# Reading a nanobody interface, one change at a time

The target is a DUF4440 domain-containing protein, and the binder is a nanobody of 121 residues. Every structure and every binding effect described here is calculated; none has been measured in a laboratory. Residues are numbered sequentially along each chain.

Target sequence: MNNDSTVIKELEAQRYLAMRQGDLPAFERLSHPQLTYVHSNGVQDSLSSYLSKCRDGLYVYHRIDHLIHQVRCSGDTALVFGEMSADITSHGVAKTIHNRTLTVWVKAGLQWQFFAYHPTPMAKPSAL

Starting nanobody sequence: QVQLVESGGGLVQAGGSLRLSCAASGFTFSNYWMWWYRQAPGKEREWVAAINPSGSKTWYADSVKGRFTISRDNAKNTVYLQMNSLKPEDTAVYYCNVALLVTLSSTKDYWGQGTQVTVSA

Co-folded model of the target and the binder:
């Protein structure tokens, strides 16, 4: 009866595609207004500050690979445990990142919204 | 059907210049970011340059900043890489790249077959 895991996997893929494409309207539509986005260097953005930095070209994703290890749904909360690897430019500095990830989605009415993102750096991806 | 075709590679002496082209078809080119990547023998593919859909903003890997220029012509569905002051370490197969949503929840990178650039000392 609960198809939430399938829906969450689709939304996670759409989020990463929006990031890779610089599709800021799509990213905003997926996101909770109170989003907390943590970067692997420890910097934290709100939805508005993340979008502003993307718009200004301070965050650009040149490649993103991701893998979902597990989706854990409990009521109106979904936790996505996974990995991602990306080639990025951040504030003019080009780098490659490899992270174990936790992504949180929350359901508001009938719609799931991207609520929090928290990565942990890795030396290399386990399966990417 | 999505297709990317690179051209313009060749053999050049260090300090020389080459201009690469990538002809794109099978998608609405002007809606998408375009990338150049390269792969040297025995190494992983690495990002080189990126350009937004309008061509108004560009990004470069540190190793090529100031020497390479990415550009696009949306009327011709073509992305370019002007490579100046070439060095032997620029020797690689160069690929253009686009990422598209191909199903509701899946994405796919598309790559050309590549064009070889060889820079002799």
């Amino acid at each position: 009866m609960n198809n939430d895991s399938t829906v969450i996997k689709e939304l996670e893929a759409q989020r990463y595609l929006a990031m890779r494409q610089g599709d800021l309207p799509a990213f905003e539509r997926l996101s909770h207004p109170q989003l907390t986005y943590v970067h692997s260097n420890g910097v934290q953005d709100s939805l508005s500050s993340y979008l502003s930095k993307c718009r200004d070209g301070l965050y650009v994703y040149h490649r993103i690979d991701h893998l979902i290890h597990q989706v854990r749904c409990s009521g109106d909360t979904a936790l996505v445990f996974g990995e991602m690897s990306a080639d990025i430019t951040s504030h003019g500095v080009a780098k490659t990142i490899h992270n174990r990830t936790l992504t949180v989605w929350v359901k508001a009415g009938l719609q799931w919204q991207f609520f929090a993102y928290h990565p942990t750096p890795m030396a290399k991806p386990s399966a990417l | 059907q999505v297709q990317l075709v690179e051209s313009g590679g060749g053999l050049v002496q260090a300090g020389g210049s080459l201009r690469l082209s990538c002809a794109a078809s099978g998608f609405t080119f002007s809606n998408y970011w375009m990338w150049w990547y390269r792969q040297a023998p025995g190494k992983e593919r690495e990002w080189v340059a990126a350009i937004n859909p309008s061509g108004s903003k560009t990004w470069y890997a540190d190793s090529v900043k100031g020497r390479f220029t990415i550009s696009r012509d949306n009327a011709k569905n073509t992305v370019y890489l002007q490579m100046n002051s070439l060095k032997p370490e620029d020797t690689a197969v160069y690929y253009c790249n686009v990422a598209l949503l191909v199903t509701l929840s899946s994405t796919k990178d598309y790559w050309g077959q590549g064009t070889q650039v060889t820079v002799s000392a």

In its modelled pose, the starting nanobody meets a target helix (Glu10 to Gln21) and neighbouring strands (around Val60 to Arg63, Asp87 and Thr89). From CDR1, Tyr32 and Trp33 cover the target's Gln21, while Trp35 reaches Arg20 and His62. Framework Trp47 also meets His62, and CDR2 Trp59 lies across Gly57, Val60, His62 and Thr89. CDR3 runs along the helix: Asn97 hydrogen-bonds to Arg20, Asp109 forms a salt bridge with it, and Leu101 and Thr107 touch Leu17. Each trial below applies its changes to the parent sequence, meaning the best design so far.

## Trial 1: Y32H and W33F

Q: Two neighbouring CDR1 aromatics change, Tyr32 to histidine and Trp33 to phenylalanine. What happens to predicted binding?

A: The pair is predicted to be beneficial, and it becomes the parent sequence. Binder Tyr32 lay against the target's Gln21; His32 hydrogen-bonds to it. Phe33 still covers Gln21 and Gly22 but loses Trp33's contact with Val60 and its side-chain hydrogen bond to the Gln21 backbone. Perhaps the smaller aromatic ring is simply enough here. The two effects cannot be separated.

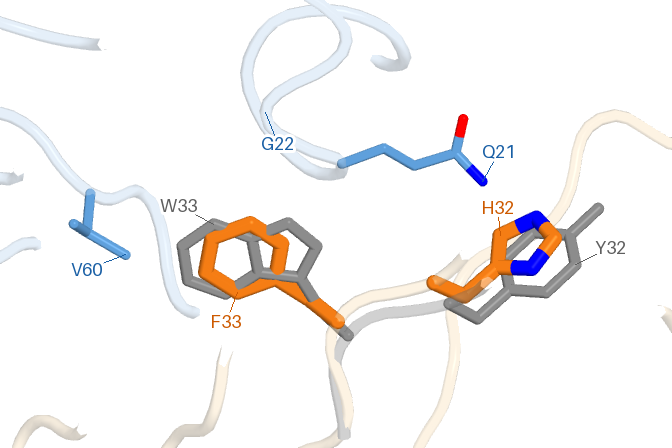
Close-up of Y32H and W33F, old side chains gray and new ones orange, with target residues Gln21, Gly22 and Val60 in blue. These views use one predicted model apiece and draw its polar contacts as dashes; the text follows the consensus of the predictions, so the two can differ.

## Trial 2: F33D and L100P

Q: Phe33 in CDR1 becomes aspartate, and Leu100 in CDR3 becomes proline. How does the design respond?

A: This pair is predicted to be strongly deleterious, so the parent sequence stays. Phe33 had rested on the target's Gln21 and Gly22, and Leu100 had only grazed Leu17 and Gln21. The model no longer places the binder reliably. A likely factor is that a small charged side chain cannot replace an aromatic surface, though L100P may share the blame.

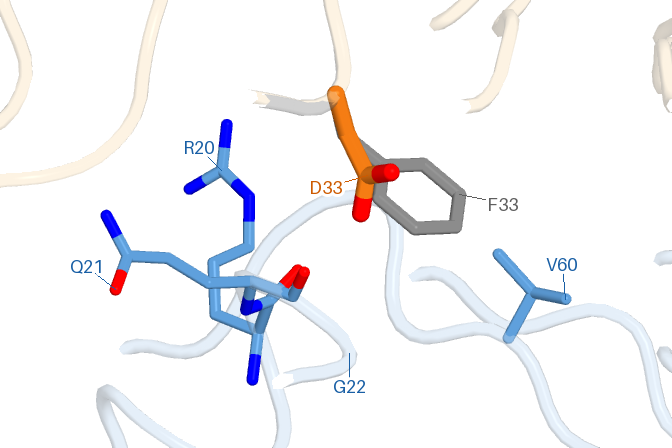
Close-up of F33D laid onto the earlier design's pose, with target residues Arg20, Gln21, Gly22 and Val60.

## Trial 3: F33Y and S105P

Q: Phe33 gains a hydroxyl by becoming tyrosine, while Ser105 in CDR3 becomes proline. Does the interface tolerate both?

A: Together they are predicted to diminish binding greatly, and the parent sequence is kept. Before the changes, Phe33 covered Gln21 and Gly22 of the target, and Ser105 touched Glu10. Afterwards no dependable pose remains to inspect. Proline's rigidity may disturb the loop, but the trial does not show which change matters.

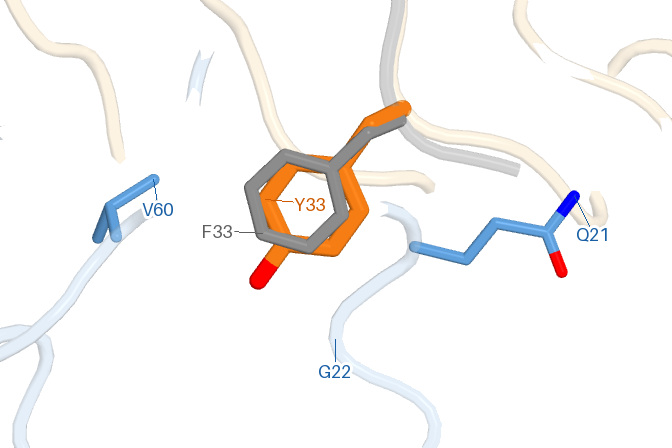
Close-up of F33Y, with target residues Gln21, Gly22 and Val60.

## Trial 4: L104K

Q: Leu104 in CDR3 becomes lysine, exchanging a greasy side chain for a positive one. What follows?

A: The change is predicted to be neutral, so the parent sequence is unchanged. Leu104's backbone had hydrogen-bonded to the target's Gln14; Lys104 loses that bond and makes only light contact with Glu10 and Gln14. Lysine's attraction to the negative Glu10 may offset the loss.

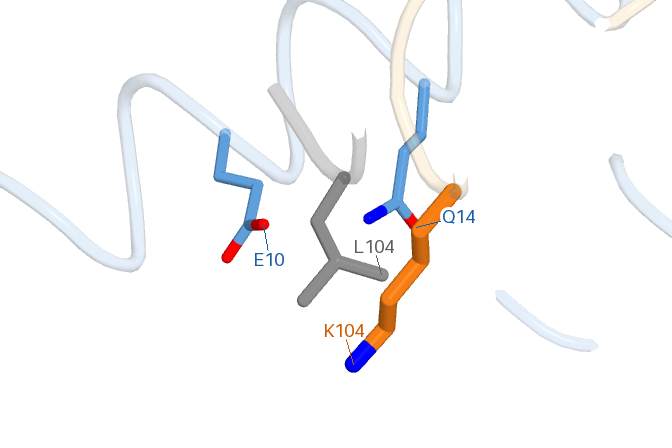
Close-up of L104K, with target residues Glu10 and Gln14.

## Trial 5: L104T

Q: At the same CDR3 position, Leu104 becomes threonine, which is small and polar. What does this do?

A: Predicted binding is again about the same, and the parent sequence stays. The backbone hydrogen bond to target Gln14 goes, and Thr104 hydrogen-bonds to Glu10 instead. One polar contact seems to stand in for another.

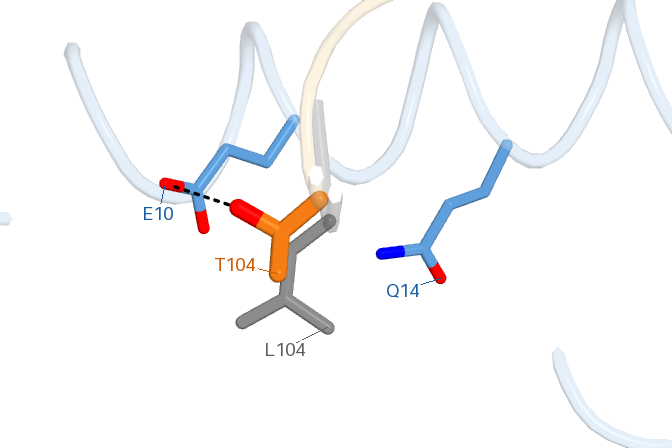
Close-up of L104T, with target residues Glu10 and Gln14.

## Trial 6: A99F and S105A

Q: In CDR3, Ala99 grows into phenylalanine and Ser105 shrinks to alanine. Can the loop absorb both?

A: The combination is predicted to be strongly deleterious and is not carried forward. Ala99 had sat against the target's Arg20, its backbone hydrogen-bonded to Gln21, and Ser105 had touched Glu10. The model finds no trustworthy placement for the variant. Phenylalanine may be too bulky for Ala99's close position, but S105A could also contribute.

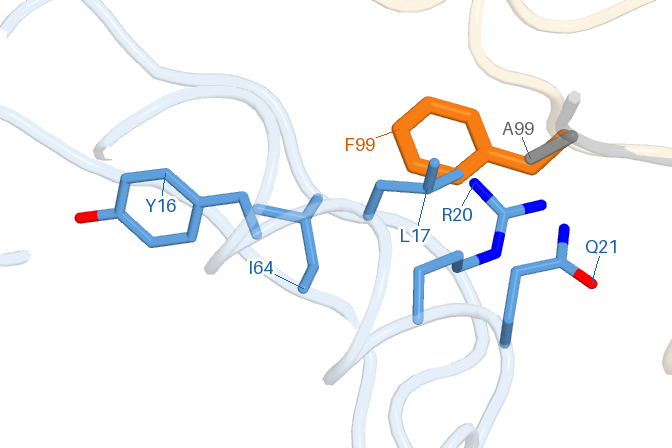
Close-up of A99F, with target residues Tyr16, Leu17, Arg20, Gln21 and Ile64.

## Trial 7: N97S, S106G and D109Y

Q: Three CDR3 residues change: Asn97 to serine, Ser106 to glycine and Asp109 to tyrosine. What is the effect?

A: A large loss of binding is predicted, leaving the parent sequence in place. Asn97 and Asp109 had both held the target's Arg20, by a hydrogen bond and a salt bridge; Ser106 was merely close to Ala13. The variant has no clear pose. Losing the negative charge that faces Arg20 is a plausible cause, though not an isolated one.

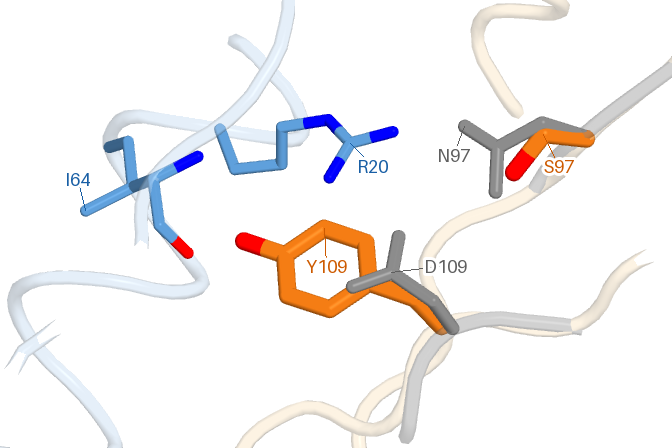
Close-up of N97S and D109Y laid onto the earlier design's pose, with target residues Arg20 and Ile64.

## Trial 8: H32N, A99L and L104R

Q: His32 in CDR1 becomes asparagine, while in CDR3 Ala99 becomes leucine and Leu104 becomes arginine. How does the trio fare?

A: It is predicted to be strongly deleterious, and the parent sequence survives. The trio replaces His32's hydrogen bond to target Gln21, Ala99's contacts with Arg20 and Gln21, and Leu104's backbone bond to Gln14. What takes their place cannot be read, because the pose is unreliable. Added bulk at position 99 is one possible reason among three.

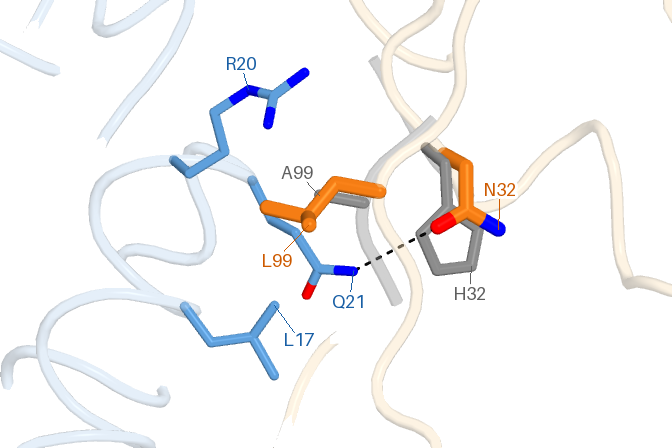
Close-up of H32N and A99L, with target residues Leu17, Arg20 and Gln21.

## Trial 9: L100F, L101F and S105L

Q: CDR3 becomes larger and greasier as Leu100 and Leu101 turn into phenylalanine and Ser105 into leucine. Does that help?

A: No: the trio is predicted to diminish binding greatly, and the parent sequence remains. Leu101 had rested on the target's Leu17, Ser105 had touched Glu10, and Leu100 had made only slight contact. With the variant left unplaced, the cause is open; the added size may not fit along the helix.

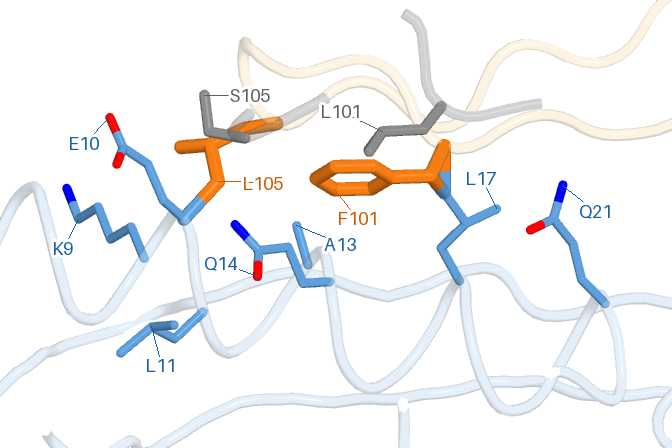
Close-up of L101F and S105L, with target residues Lys9, Glu10, Leu11, Ala13, Gln14, Leu17 and Gln21.

## Trial 10: H32Y, K57L and L104K

Q: His32 returns to tyrosine, Lys57 in CDR2 becomes leucine, and Leu104 in CDR3 becomes lysine. What does the set do?

A: The set is predicted to boost binding, and all three changes enter the parent sequence. Tyr32 lies against the target's Gln21 in place of histidine's hydrogen bond. Leu57 stays loosely near Arg55, Asp56 and Gly57, and Lys104 keeps the backbone bond to Gln14. L104K alone was neutral, so the gain probably depends on the other changes or on the combination. Removing a positive charge near Arg55 may help.

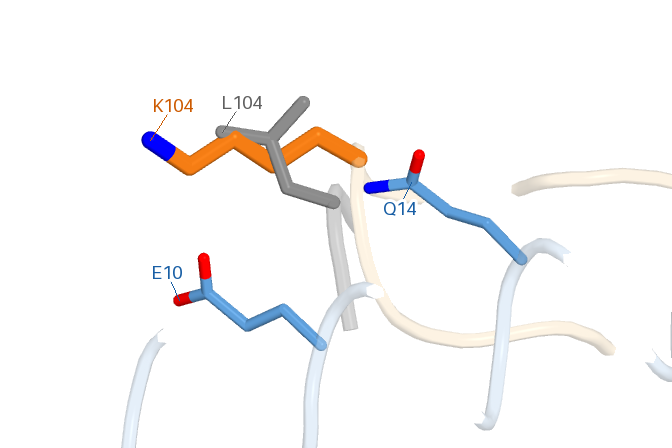
Close-up of L104K, with target residues Glu10 and Gln14.

## Trial 11: W35F, L101V and S105I

Q: Trp35 in CDR1 becomes phenylalanine, and in CDR3 Leu101 becomes valine and Ser105 isoleucine. What is the result?

A: The result is predicted to be strongly deleterious, so none of it is kept. Trp35 had covered the target's Arg20 and His62 and hydrogen-bonded to His62; Leu101 had met Leu17, and Ser105 had met Glu10. No convincing pose remains. The smaller ring at 35 may cost contact, but this trial cannot single it out.

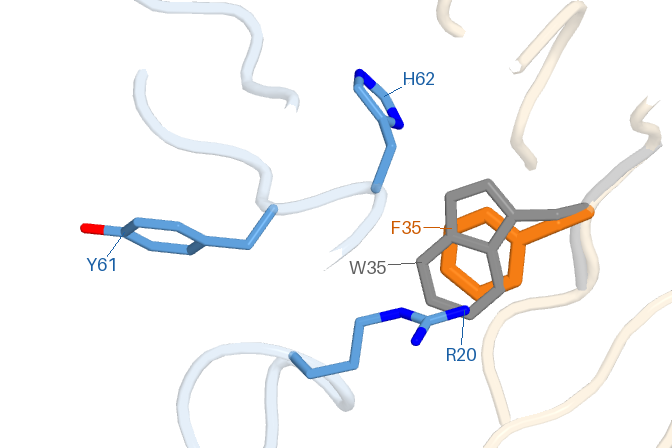
Close-up of W35F laid onto the earlier design's pose, with target residues Arg20, Tyr61 and His62.

## Trial 12: N97H

Q: Asn97 in CDR3 becomes histidine, a larger side chain that is still polar. Does it matter?

A: It is predicted to be neutral, and the parent sequence keeps asparagine. Both residues hydrogen-bond to the target's Arg20, which may be why little changes. Nearby, Ala99 loses its contact with Arg20, and Lys104 exchanges its backbone bond to Gln14 for side-chain contact with the same residue.

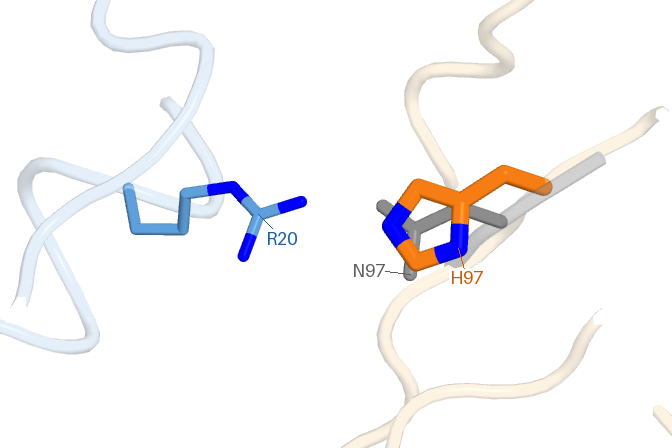
Close-up of N97H, with target residue Arg20.

## Trial 13: F33L, W59M and D109A

Q: Phe33 in CDR1 becomes leucine, Trp59 in CDR2 methionine, and Asp109 in CDR3 alanine. How does binding respond?

A: Binding is predicted to fall sharply, and the parent sequence stands. Phe33 had covered the target's Gln21. Trp59 had spanned Gly57, Val60, His62 and Thr89, with a side-chain hydrogen bond to the Gly57 backbone, and Asp109 had paired with Arg20. The variant cannot be placed with confidence. Losing two aromatics and a charge together may be too much, but their shares are unknown.

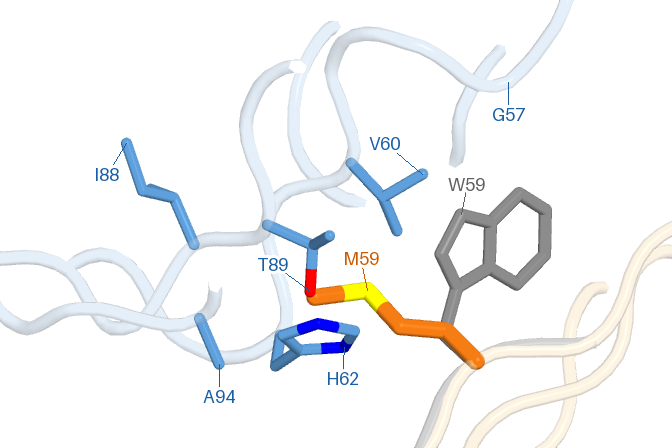
Close-up of W59M laid onto the earlier design's pose, with target residues Gly57, Val60, His62, Ile88, Thr89 and Ala94.

## Trial 14: W35F

Q: Trp35 in CDR1 becomes phenylalanine, with nothing else altered. What does this single change do?

A: Alone, it is predicted to be strongly deleterious, and tryptophan stays in the parent sequence. Trp35 lies against the target's Arg20 and His62 and hydrogen-bonds to His62. Phenylalanine is smaller and has no side-chain group for such a bond, which probably explains why the model loses its clear pose.

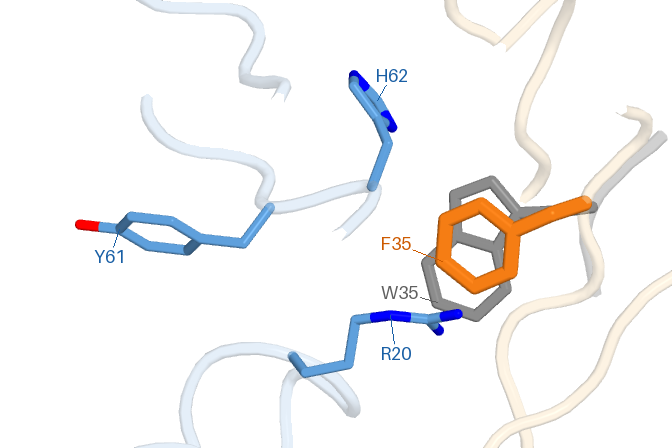
Close-up of W35F, with target residues Arg20, Tyr61 and His62.

## Trial 15: F33Q, W59H and L100V

Q: Phe33 in CDR1 becomes glutamine, Trp59 in CDR2 histidine, and Leu100 in CDR3 valine. Can more polar side chains serve at 33 and 59?

A: Not in this combination, which is predicted to be strongly deleterious; the parent sequence is retained. Phe33's contact with target Gln21 and Trp59's broad contact from Gly57 to Thr89 are both put at risk, and no firm pose emerges. Reduced aromatic surface is a reasonable suspect, but the changes are not separated.

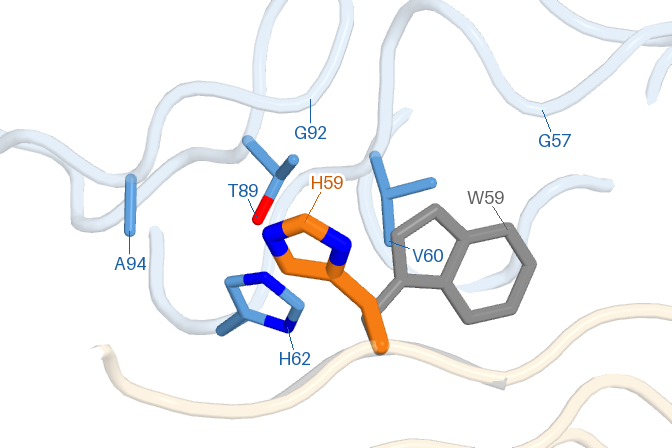
Close-up of W59H laid onto the earlier design's pose, with target residues Gly57, Val60, His62, Thr89, Gly92 and Ala94.

## Trial 16: Y32N, W35V and A50N

Q: In CDR1, Tyr32 becomes asparagine and Trp35 valine; in CDR2, Ala50 becomes asparagine. Do the new polar groups pay their way?

A: The trio is predicted to diminish binding greatly, and the parent sequence is unchanged. Here the contacts are visible. Asn32 hydrogen-bonds to the target's Gln21, Asn50 bonds to and touches His62, and binder Tyr37 gains a bond to Asp87. Yet Val35 only skims Arg20 and His62, and binder Asp109 now sits near the like-charged Asp65. The new hydrogen bonds probably do not repay the lost tryptophan surface.

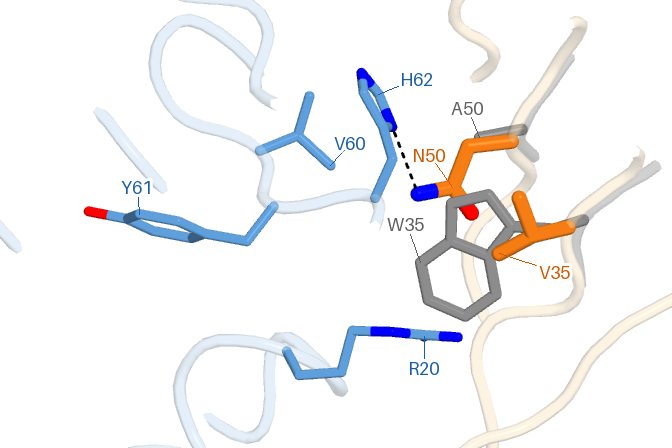
Close-up of W35V and A50N, with target residues Arg20, Val60, Tyr61 and His62.

## Trial 17: P53A

Q: Pro53 in CDR2 becomes alanine, at a position without steady target contact. Can it matter?

A: It is predicted to be strongly beneficial, and P53A joins the parent sequence. Neither residue touches the target steadily. Elsewhere, the backbone of Phe33 gains a hydrogen bond to target Gln21, and Lys104 now meets Glu10. Alanine is less rigid than proline and may let the loop settle differently, but the contacts do not fully explain so large a gain.

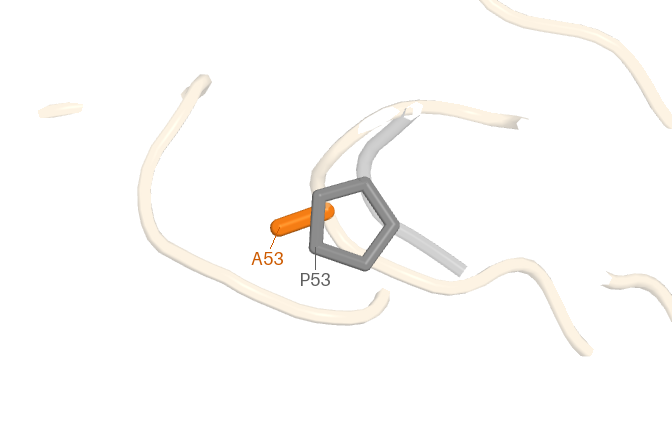
Close-up of P53A, where no target residue is close enough to be drawn.

## Trial 18: F33S and L101I

Q: Phe33 in CDR1 becomes serine, and Leu101 in CDR3 becomes isoleucine. What becomes of the interface?

A: The pair is predicted to be strongly deleterious, so the parent sequence holds. Phe33 had covered the target's Gln21, Gly22 and Val60, and Leu101 had rested on Leu17. The model offers no secure pose for the variant. Serine is too small to replace the aromatic surface, a likely reason, though L101I is not excluded.

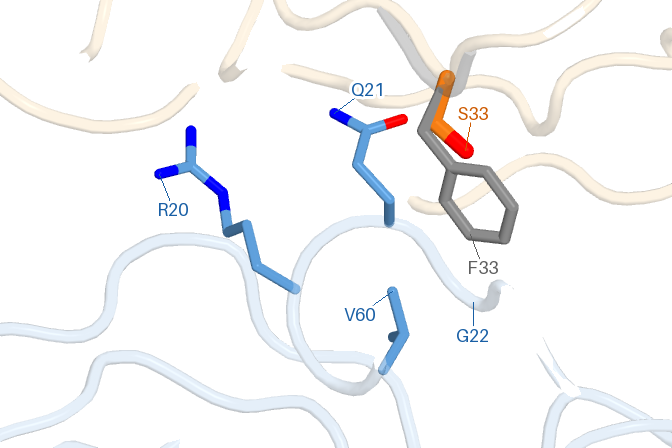
Close-up of F33S laid onto the earlier design's pose, with target residues Arg20, Gln21, Gly22 and Val60.

## The best design

The best design is the parent sequence from the P53A trial. It differs from the start by W33F, P53A, K57L and L104K, and its predicted binding is far better.

Final nanobody sequence: QVQLVESGGGLVQAGGSLRLSCAASGFTFSNYFMWWYRQAPGKEREWVAAINASGSLTWYADSVKGRFTISRDNAKNTVYLQMNSLKPEDTAVYYCNVALLVTKSSTKDYWGQGTQVTVSA

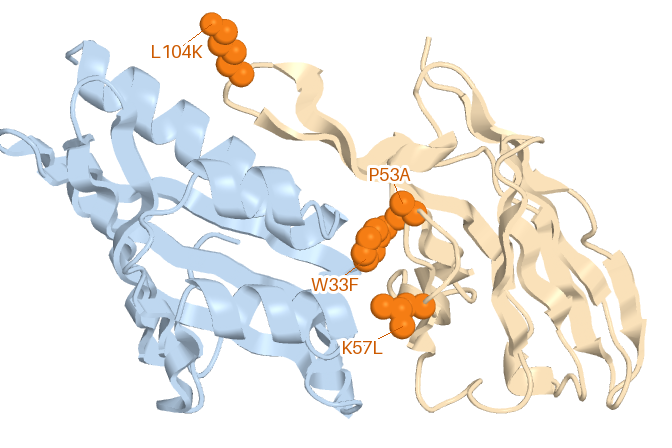
The whole final complex, target in pale blue and binder in pale orange, with the side chains that differ from the start as orange spheres.

## What this target wants from a binder

The predictions favor a broad aromatic surface against the target's strands. Position 35 gives the clearest lesson: tryptophan meets Arg20 and His62, and phenylalanine alone costs a great deal. Trp59 also looks valuable, although its replacements were tried only alongside other changes. At 33, phenylalanine serves well; aspartate, tyrosine, leucine, glutamine and serine all appeared in failing combinations. At 32, tyrosine and histidine both work in favorable designs.

Arg20 calls for polar and negative partners. Asparagine or histidine at 97 can hydrogen-bond to it, and Asp109 supplies the opposite charge. Along the helix, the predictions favor keeping Ala99 small, Leu101 against Leu17, and Ser105 beside Glu10, though no substitution there was tested alone. Position 104 is tolerant: leucine, lysine and threonine score alike in single changes, and lysine suits the neighbouring Glu10.

What to avoid, then, is trimming Trp35 and, more tentatively, enlarging position 99 or removing the charge at 109. Positions away from the contact surface deserve attention too, since P53A brings a large predicted gain without touching the target.